The target is cytochrome c from Alloacidobacterium.

Target sequence: MMNCLRMFTVPRNLMIAALGALVFLTAGPAARSQTAPSTDAAGTFKSKCAVCHGADGAGTALGTRMHAPDLRSKEVQDQTPEALTKVITSGKNNMPAFGNRLDKDQIQKLVDYVKTLHTDSGAK

Starting minibinder sequence: NVSKKDLMKMIYKLPRYMLTMEEDPSPEIWAEFEALFKEVDNMKDNAPQATKKAMMRRLKRFQAKLKALQ

Here is the predicted structure of the unmutated complex.
Amino acid sequence: MMNCLRMFTVPRNLMIAALGALVFLTAGPAARSQTAPSTDAAGTFKSKCAVCHGADGAGTALGTRMHAPDLRSKEVQDQTPEALTKVITSGKNNMPAFGNRLDKDQIQKLVDYVKTLHTDSGAK
Amino acid sequence: NVSKKDLMKMIYKLPRYMLTMEEDPSPEIWAEFEALFKEVDNMKDNAPQATKKAMMRRLKRFQAKLKALQ
């Protein structure tokens, strides 16, 4: 059964538009732009991490030689956010420490980003 | 004497200089690193000592360039 698209009740009223404008003008101060989104974590990962971990976290030839783990693996994905934060902050083995270059908020966002790298397009 | 293992150890130290810089390294710096990595990675363990020593000198010059960029 098709929806009744007989919406011929669409009013051709200029008065509705005028009232709508007045309501917006009196709606108060809530109109703010929150559209300064940053791909900081994705961009930081691409510039700082992907050389060894790959753009998708699966690794690179360099990273494999340096024993970097597959970030999409259960070994990595089962680690707590706190454990991942420590590794990024302090470094481990061949992975450099980023604590002097990235602040805690940036590192937390990277941890969240890494947690998104599990195989969400694969087995599911 | 210089081994392939010694060359790879030097290669493994280079990324920390490039990844911890205030500004990202230029594309030319990354291209030079990739070329050095590929040459060492493809090198045979029994390559001539002259070849291995020449590569070590190249790696040390590149490392010095990176340190100067810090």
């Amino acid at each position: 059964m098709m929806n009744c698209l007989r919406m011929f009740t669409v009013p051709r009223n200029l008065m509705i538009a005028a009232l709508g404008a007045l309501v917006f003008l009196t709606a108060g101060p809530a109109a703010r732009s929150q559209t300064a989104p940053s791909t900081d974590a994705a961009g930081t990962f691409k510039s700082k991490c992907a050389v060894c971990h790959g753009a998708d976290g699966a690794g690179t030839a360099l990273g494999t030689r340096m024993h970097a783990p597959d970030l999409r693996s259960k070994e990595v994905q089962d680690q707590t956010p706190e454990a991942l934060t420590k590794v990024i902050t302090s470094g481990k083995n061949n992975m450099p420490a980023f604590g002097n270059r990235l602040d805690k908020d940036q590192i937390q966002k990277l941890v969240d980003y890494v947690k998104t790298l599990h195989t969400d397009s694969g087995a599911k | 004497n210089v081994s392939k293992k010694d060359l790879m150890k030097m290669i493994y130290k280079l990324p920390r200089y490039m990844l911890t810089m205030e500004e990202d390294p230029s594309p030319e710096i990354w291209a030079e690193f990739e070329a050095l990595f590929k040459e060492v990675d493809n090198m045979k363990d029994n390559a001539p000592q002259a070849t291995k020593k020449a590569m070590m000198r190249r790696l040390k010059r590149f490392q010095a360039k990176l340190k100067a960029l810090q």

All structures here are predictions, and each verdict on binding is computed from them rather than measured.

What happens when the starting binder takes L19A in helix 1, with F33Y and D41V in helix 2?

Result: The mutant is predicted to diminish binding. Originally, L19 rests against target K48, P96 and F98, F33 meets target L62, and D41 forms a salt bridge with target R65. Alanine offers less nonpolar surface, tyrosine adds a hydroxyl, and valine removes the charge. Any of these could matter, but the mutant has no reliable placement to inspect. The start remains the working design.

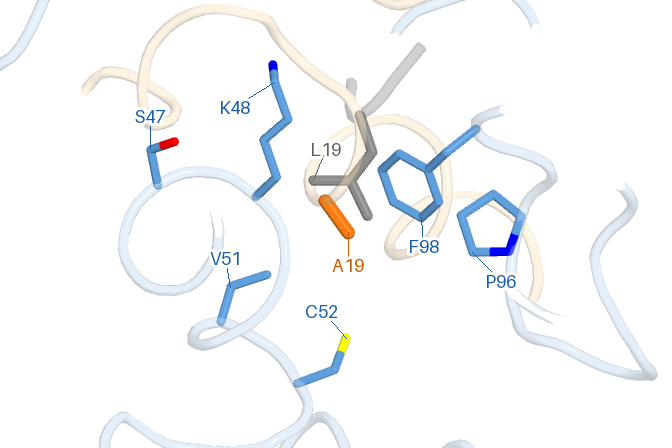
Binder L19A is shown with target S47, K48, V51, C52, P96 and F98, with the old side chain gray, the new one orange and the target blue. These views use one predicted model apiece and draw its polar contacts as dashes; the description keeps to bonds found in a majority of the models.

How about R16K alone, exchanging one positive side chain for another in helix 1?

Result: Predicted binding is essentially unchanged. Either residue lies against target P96. Elsewhere, a backbone hydrogen bond to target R101 passes from binder M21 to T20, while binder D24 loses its salt bridge to R101 and Y12 stops packing against target R65. The substitution is not kept.

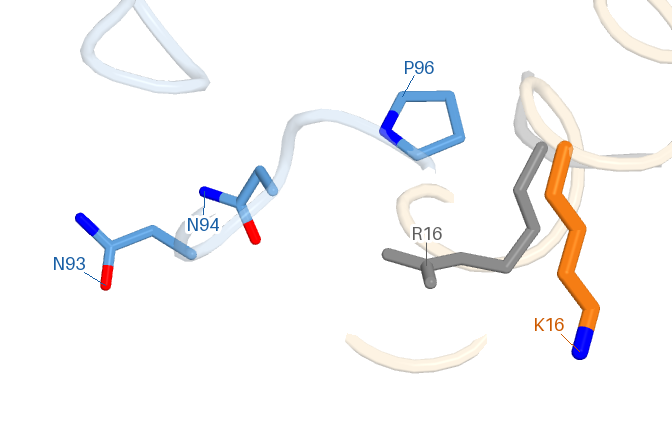
Binder R16K appears beside target N93, N94 and P96.

Suppose each of the three helices takes one substitution: Y12I, E34F and L66I. What follows?

Result: This combination is predicted to boost binding and becomes the working design. I12 retains the contact with target M66 but gives up the tyrosine's packing on target R65 and its hydrogen bond to that backbone. F34 reaches target V51, where glutamate had no stable contact, and binder position 66 stays off the interface. Binder P15, R16 and T20 also gain contacts with target L62, M66 and P96, respectively. Broader nonpolar packing may explain the gain, though no substitution can be credited alone.

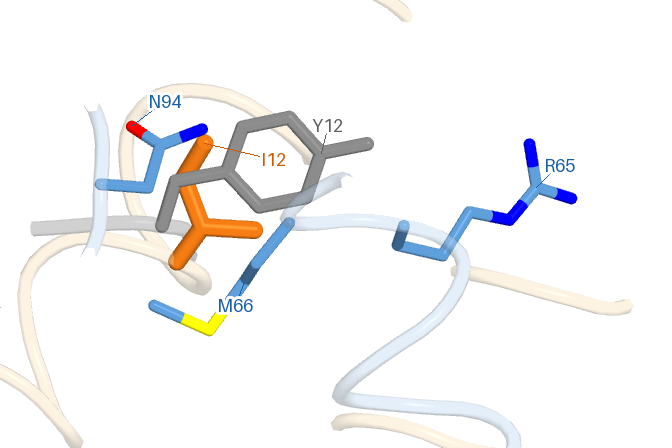
Binder Y12I is drawn with target R65, M66 and N94.

What does A35K do by adding a positive charge to helix 2?

Result: Binding is predicted to stay about the same. Neither side chain makes lasting contact with the target, which probably explains the indifference. The working design keeps A35.

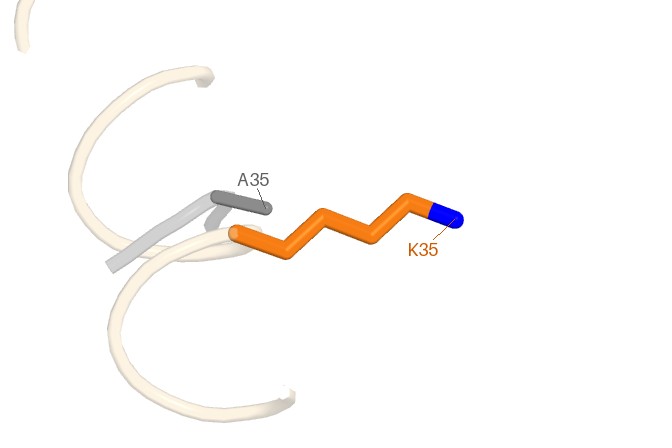
Binder A35K is shown with no target residue near enough to draw.

What would you expect from P15V in helix 1, E22K in the following loop and A54K in helix 3?

Result: A large boost in binding is predicted, and all three are carried forward. Where proline touched target L62, V15 touches both L62 and M66. K22 only grazes target R101, against which E22 had rested, and position 54 remains out of contact. Binder I12 gains target N94, while R16 leaves target M66 and hydrogen bonds to the backbone of target N93 and N94. Replacing proline restores a backbone NH and may let helix 1 sit better, although this mutant does not isolate that effect.

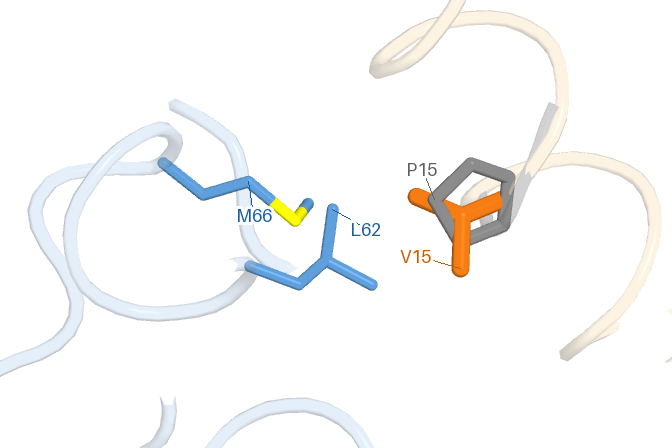
Binder P15V sits beside target L62 and M66.

How does R16K fare in this setting, joined by P48A in a loop and Q63R in helix 3?

Result: Predicted binding holds about level, so the working design stands. K16 still touches target N94 but loses the arginine's backbone hydrogen bonds and its contact with target P96. Binder positions 48 and 63 engage nothing on the target. Binder I12 loses target N94 and T20 loses its hydrogen bond to target R101, but M21 and D24 form new polar links to R101, which may compensate.

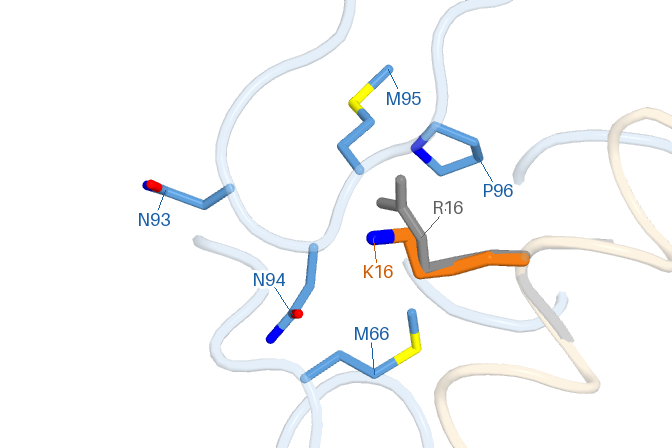
Binder R16K is shown among target M66, N93, N94, M95 and P96.

What comes of W30F, which trades one aromatic side chain for another in helix 2?

Result: It is predicted to diminish binding sharply. W30 lies against target V51, whereas F30 finds no consistent partner. The larger indole ring seems necessary to span that distance, and tryptophan stays.

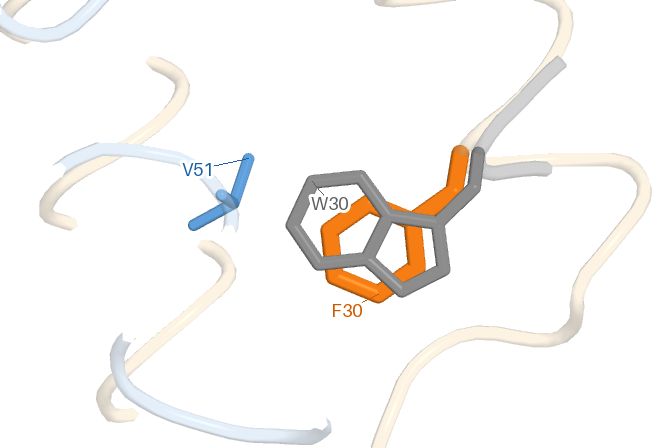
Binder W30F is drawn with target V51.

Now take L19Y, the loop substitution D24T and D41P together. Which way does binding go?

Result: The prediction is greatly diminished binding, and the mutant is set aside. In the working design, L19 fits against target K48, V51, P96 and F98, while D24 and D41 form salt bridges with target K48 and R65. The mutant cannot be placed with confidence. Losing both acids, enlarging position 19 and putting proline into helix 2 are all plausible causes.

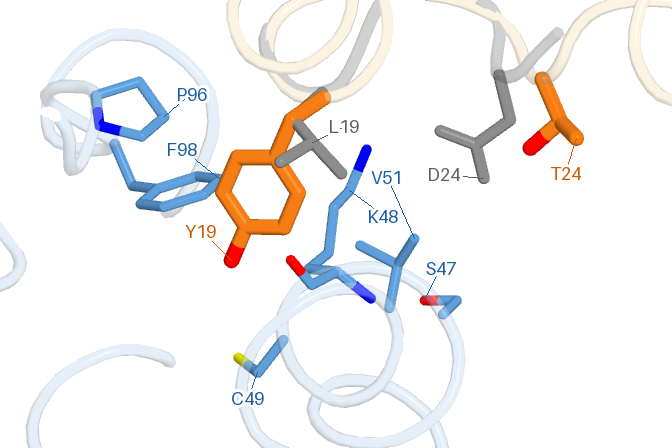
Binder L19Y and D24T are overlaid on the earlier design's pose, near target K48, V51, P96 and F98.

And if R16K comes with two loop substitutions, N1Q and D45E?

Result: This mutant is predicted to boost binding and becomes the working design. The contacts do not explain why. Binder positions 1 and 45 have no stable target contact before or after, and K16 keeps target N94 while losing the arginine's hydrogen bonds. Since R16K alone was neutral earlier, lysine cannot simply take the credit.

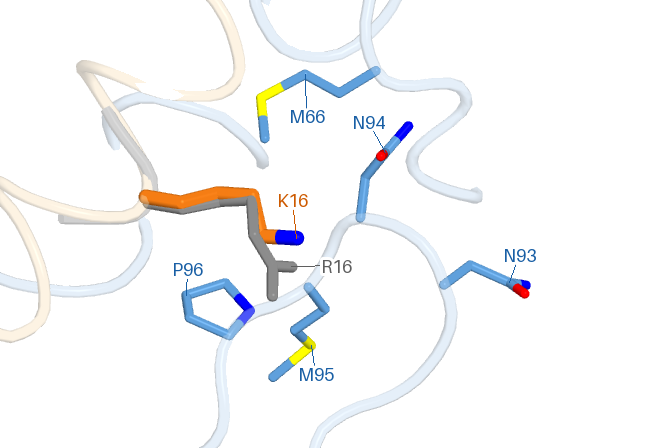
Binder R16K appears with target M66 and the stretch from N93 to P96.

What is the effect of a larger ring in helix 2, through F33W?

Result: Predicted binding is strongly diminished, so F33 remains. Both rings touch target L62, but in the mutant binder L19 loses target P96 while K16 gains target M66. The extra bulk may shift the binder, so that one contact survives at the expense of the wider fit.

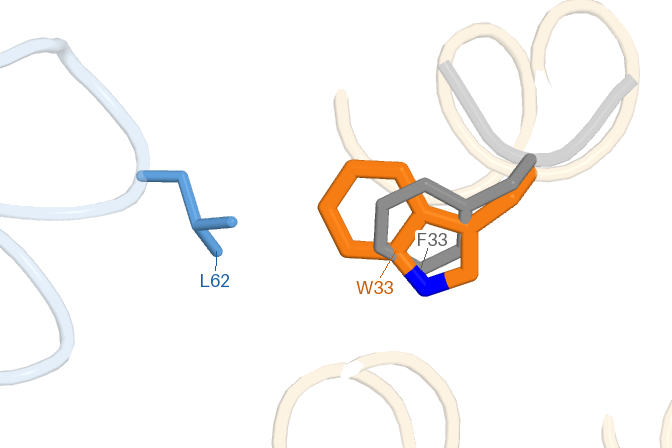
Binder F33W is shown beside target L62.

One turn along the same helix, what does F37Y do by adding a hydroxyl?

Result: The substitution is predicted to diminish binding markedly. F37 spans target A61, L62 and R65, while Y37 holds only L62. The site may lack room for the hydroxyl, or a partner to repay the cost of taking it out of water. Phenylalanine is retained.

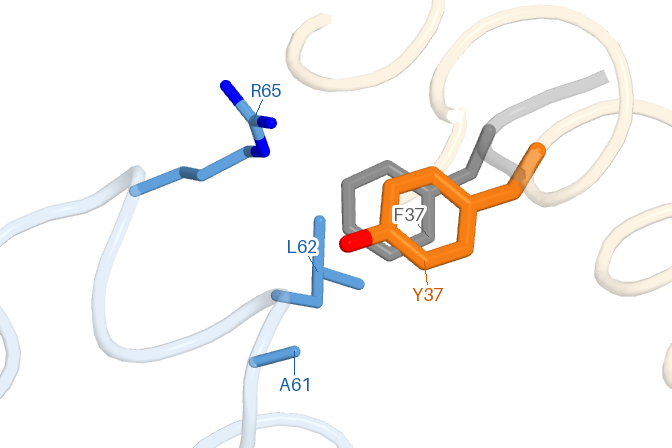
Binder F37Y is drawn with target A61, L62 and R65.

How do L19F, K22R and F33L act together?

Result: They are predicted to diminish binding greatly, and none is kept. F19 retains target P96 and F98 and gains a backbone hydrogen bond to target R101, but loses target K48 and V51. R22 lacks even the lysine's faint contact with R101, L33 lets go of target L62, and binder T20 loses target P96. Together with F33W, this suggests that position 33 suits phenylalanine's size, though here the causes cannot be separated.

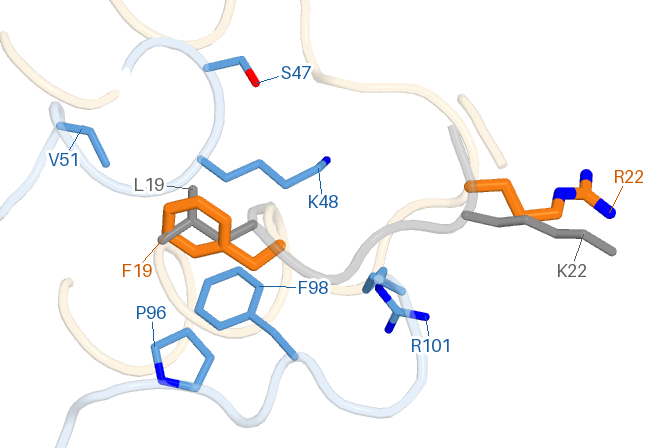
Binder L19F and K22R appear near target K48, V51, P96, F98 and R101.

What about L19V by itself, giving helix 1 a shorter, beta-branched side chain?

Result: Valine is predicted to boost binding and enters the working design. It keeps target K48 and F98 while giving up target V51 and P96. Meanwhile, binder V15 gains V51 and T20 gains F98. A compact residue here may let its neighbors settle closer, a reminder to judge a substitution across the whole interface.

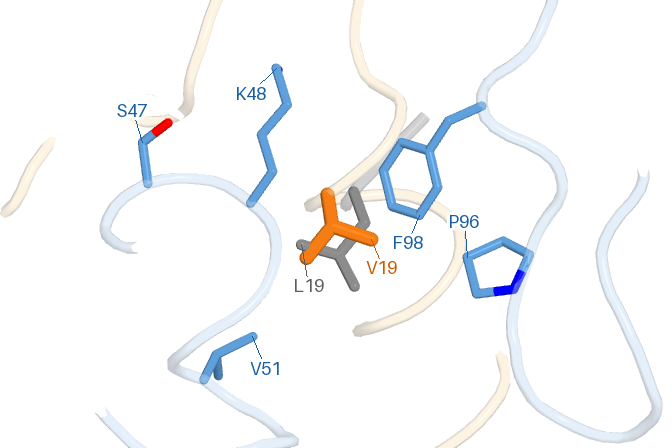
Binder L19V is shown with target S47, K48, V51, P96 and F98.

Where do V19I, M21Q and F37L lead?

Result: Much diminished binding is predicted, leaving the working design as it is. I19 regains target P96, and Q21 makes a backbone hydrogen bond to target K48, which methionine only brushed. However, binder T20 loses target F98, and L37 keeps target L62 without A61 or R65. That narrowing resembles F37Y and may contribute, as may the added bulk at position 19.

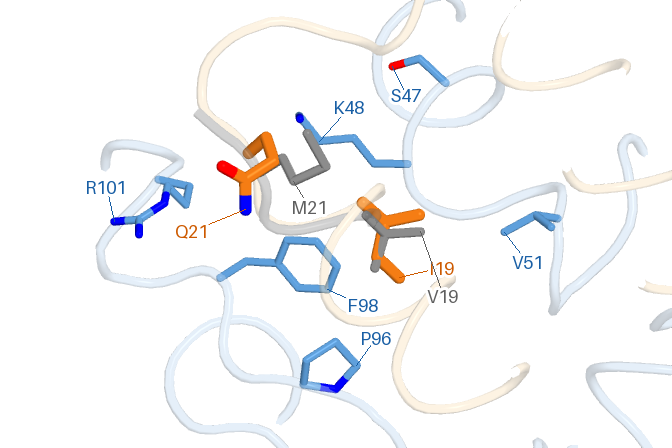
Binder V19I and M21Q are drawn near target K48, V51, P96, F98 and R101.

What if helix 1 takes V15Q, K16V and V19E at once?

Result: This is predicted to diminish binding severely and is not adopted. Beforehand, V15 contacts target V51, L62 and M66, K16 contacts target M66, N94 and P96, and V19 contacts target K48 and F98. No dependable pose emerges for the mutant. Burying an amide and a carboxylate against largely nonpolar surface is probably costly, even with target K48 nearby.

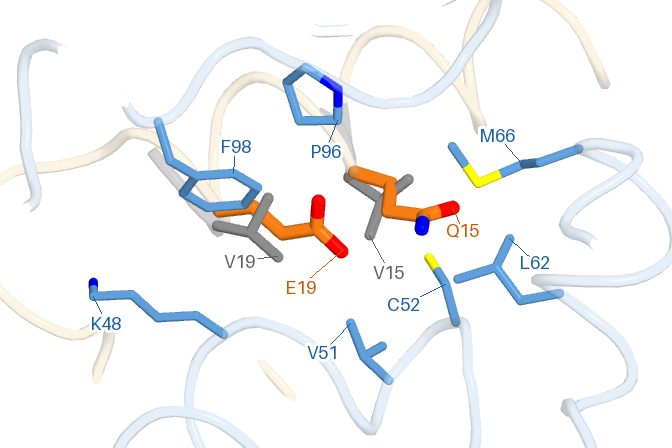
Binder V15Q and V19E are overlaid on the earlier design's pose, near target K48, V51, L62, M66, P96 and F98.

How does the same helix respond to I12L, V15L and K16S?

Result: Predicted binding is heavily diminished, and the earlier residues stay. L12 keeps target M66 and adds N94. L15 keeps target V51 and L62 but trades M66 for C52, while S16 holds only target P96, losing M66 and N94. Binder I11 also picks up target M66. The new contacts apparently fail to offset either crowding at position 15 or the short reach of serine.

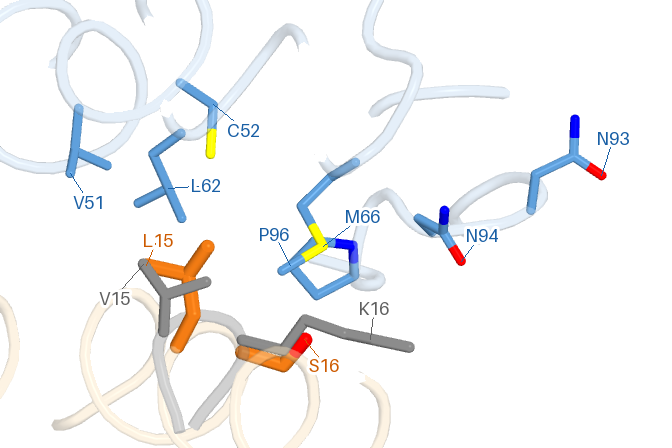
Binder V15L and K16S are shown with target V51, C52, L62, M66, N94 and P96.

What happens when V19L restores leucine, alongside L14I in helix 1 and F62L in helix 3?

Result: The mutant is predicted to diminish binding and is dropped. Binder positions 14 and 62 make no lasting target contact in either form. L19 recovers target V51 and P96, but binder V15 loses V51 and T20 loses target F98. This reverses the pattern of L19V and fits a preference for valine, although the other substitutions could affect the binder's own fold.

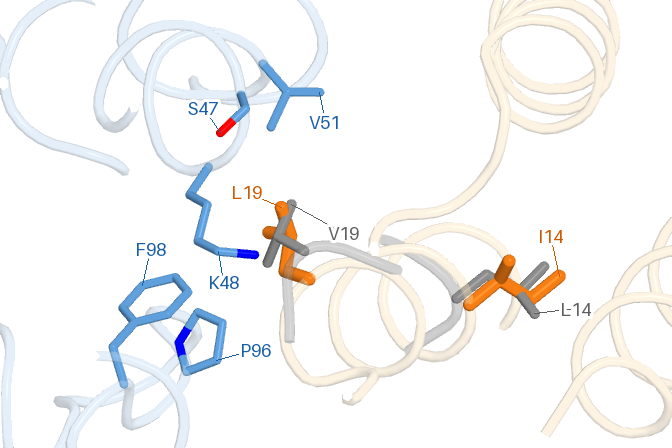
Binder V19L and L14I appear with target S47, K48, V51, P96 and F98.

The best design overall is the working design reached with L19V, and it is predicted to bind far better than the start. It carries N1Q, Y12I, P15V, R16K, L19V, E22K, E34F, D45E, A54K and L66I.

Final sequence: QVSKKDLMKMIIKLVKYMVTMKEDPSPEIWAEFFALFKEVDNMKENAPQATKKKMMRRLKRFQAKIKALQ

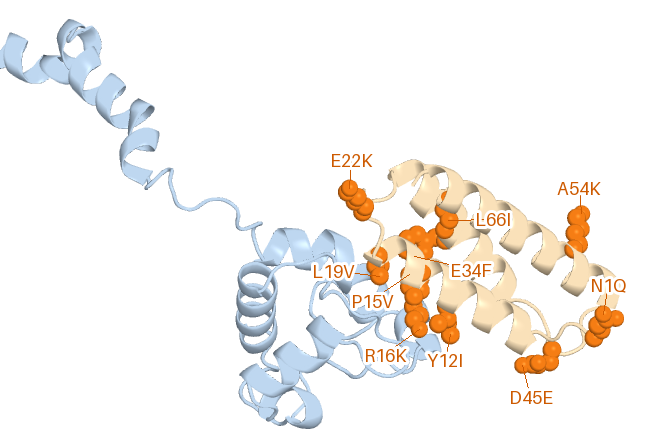
The final complex has the target in pale blue and the binder in pale orange, with side chains that differ from the start as orange spheres.

So what does this target want from a binder? The predictions favor a closely fitted nonpolar face built from two helices. On helix 1, they favor compact aliphatic residues: I12 against target M66, V15 against target V51, L62 and M66, and V19 against target K48 and F98. Of these, only V19 is supported by a single substitution. Position 16 accepts a long side chain, lysine or arginine, near target N94 and P96, while T20 meets target P96 and F98 and makes a backbone hydrogen bond to target R101.

On helix 2, the predictions favor particular aromatics: W30 and F34 at target V51, F33 at target L62, and F37 across target A61, L62 and R65. Binder M8 also rests on R65. The acids D24 and D41 pair with target K48 and R65 and seem worth keeping, though neither is tested alone.

The clearest things to avoid are a smaller ring at binder position 30, a larger ring at 33 and a hydroxyl at 37. With less certainty, because those substitutions mostly come in groups, the predictions also disfavor polar or bulkier side chains at 15 and 19 and proline within the contacting helices.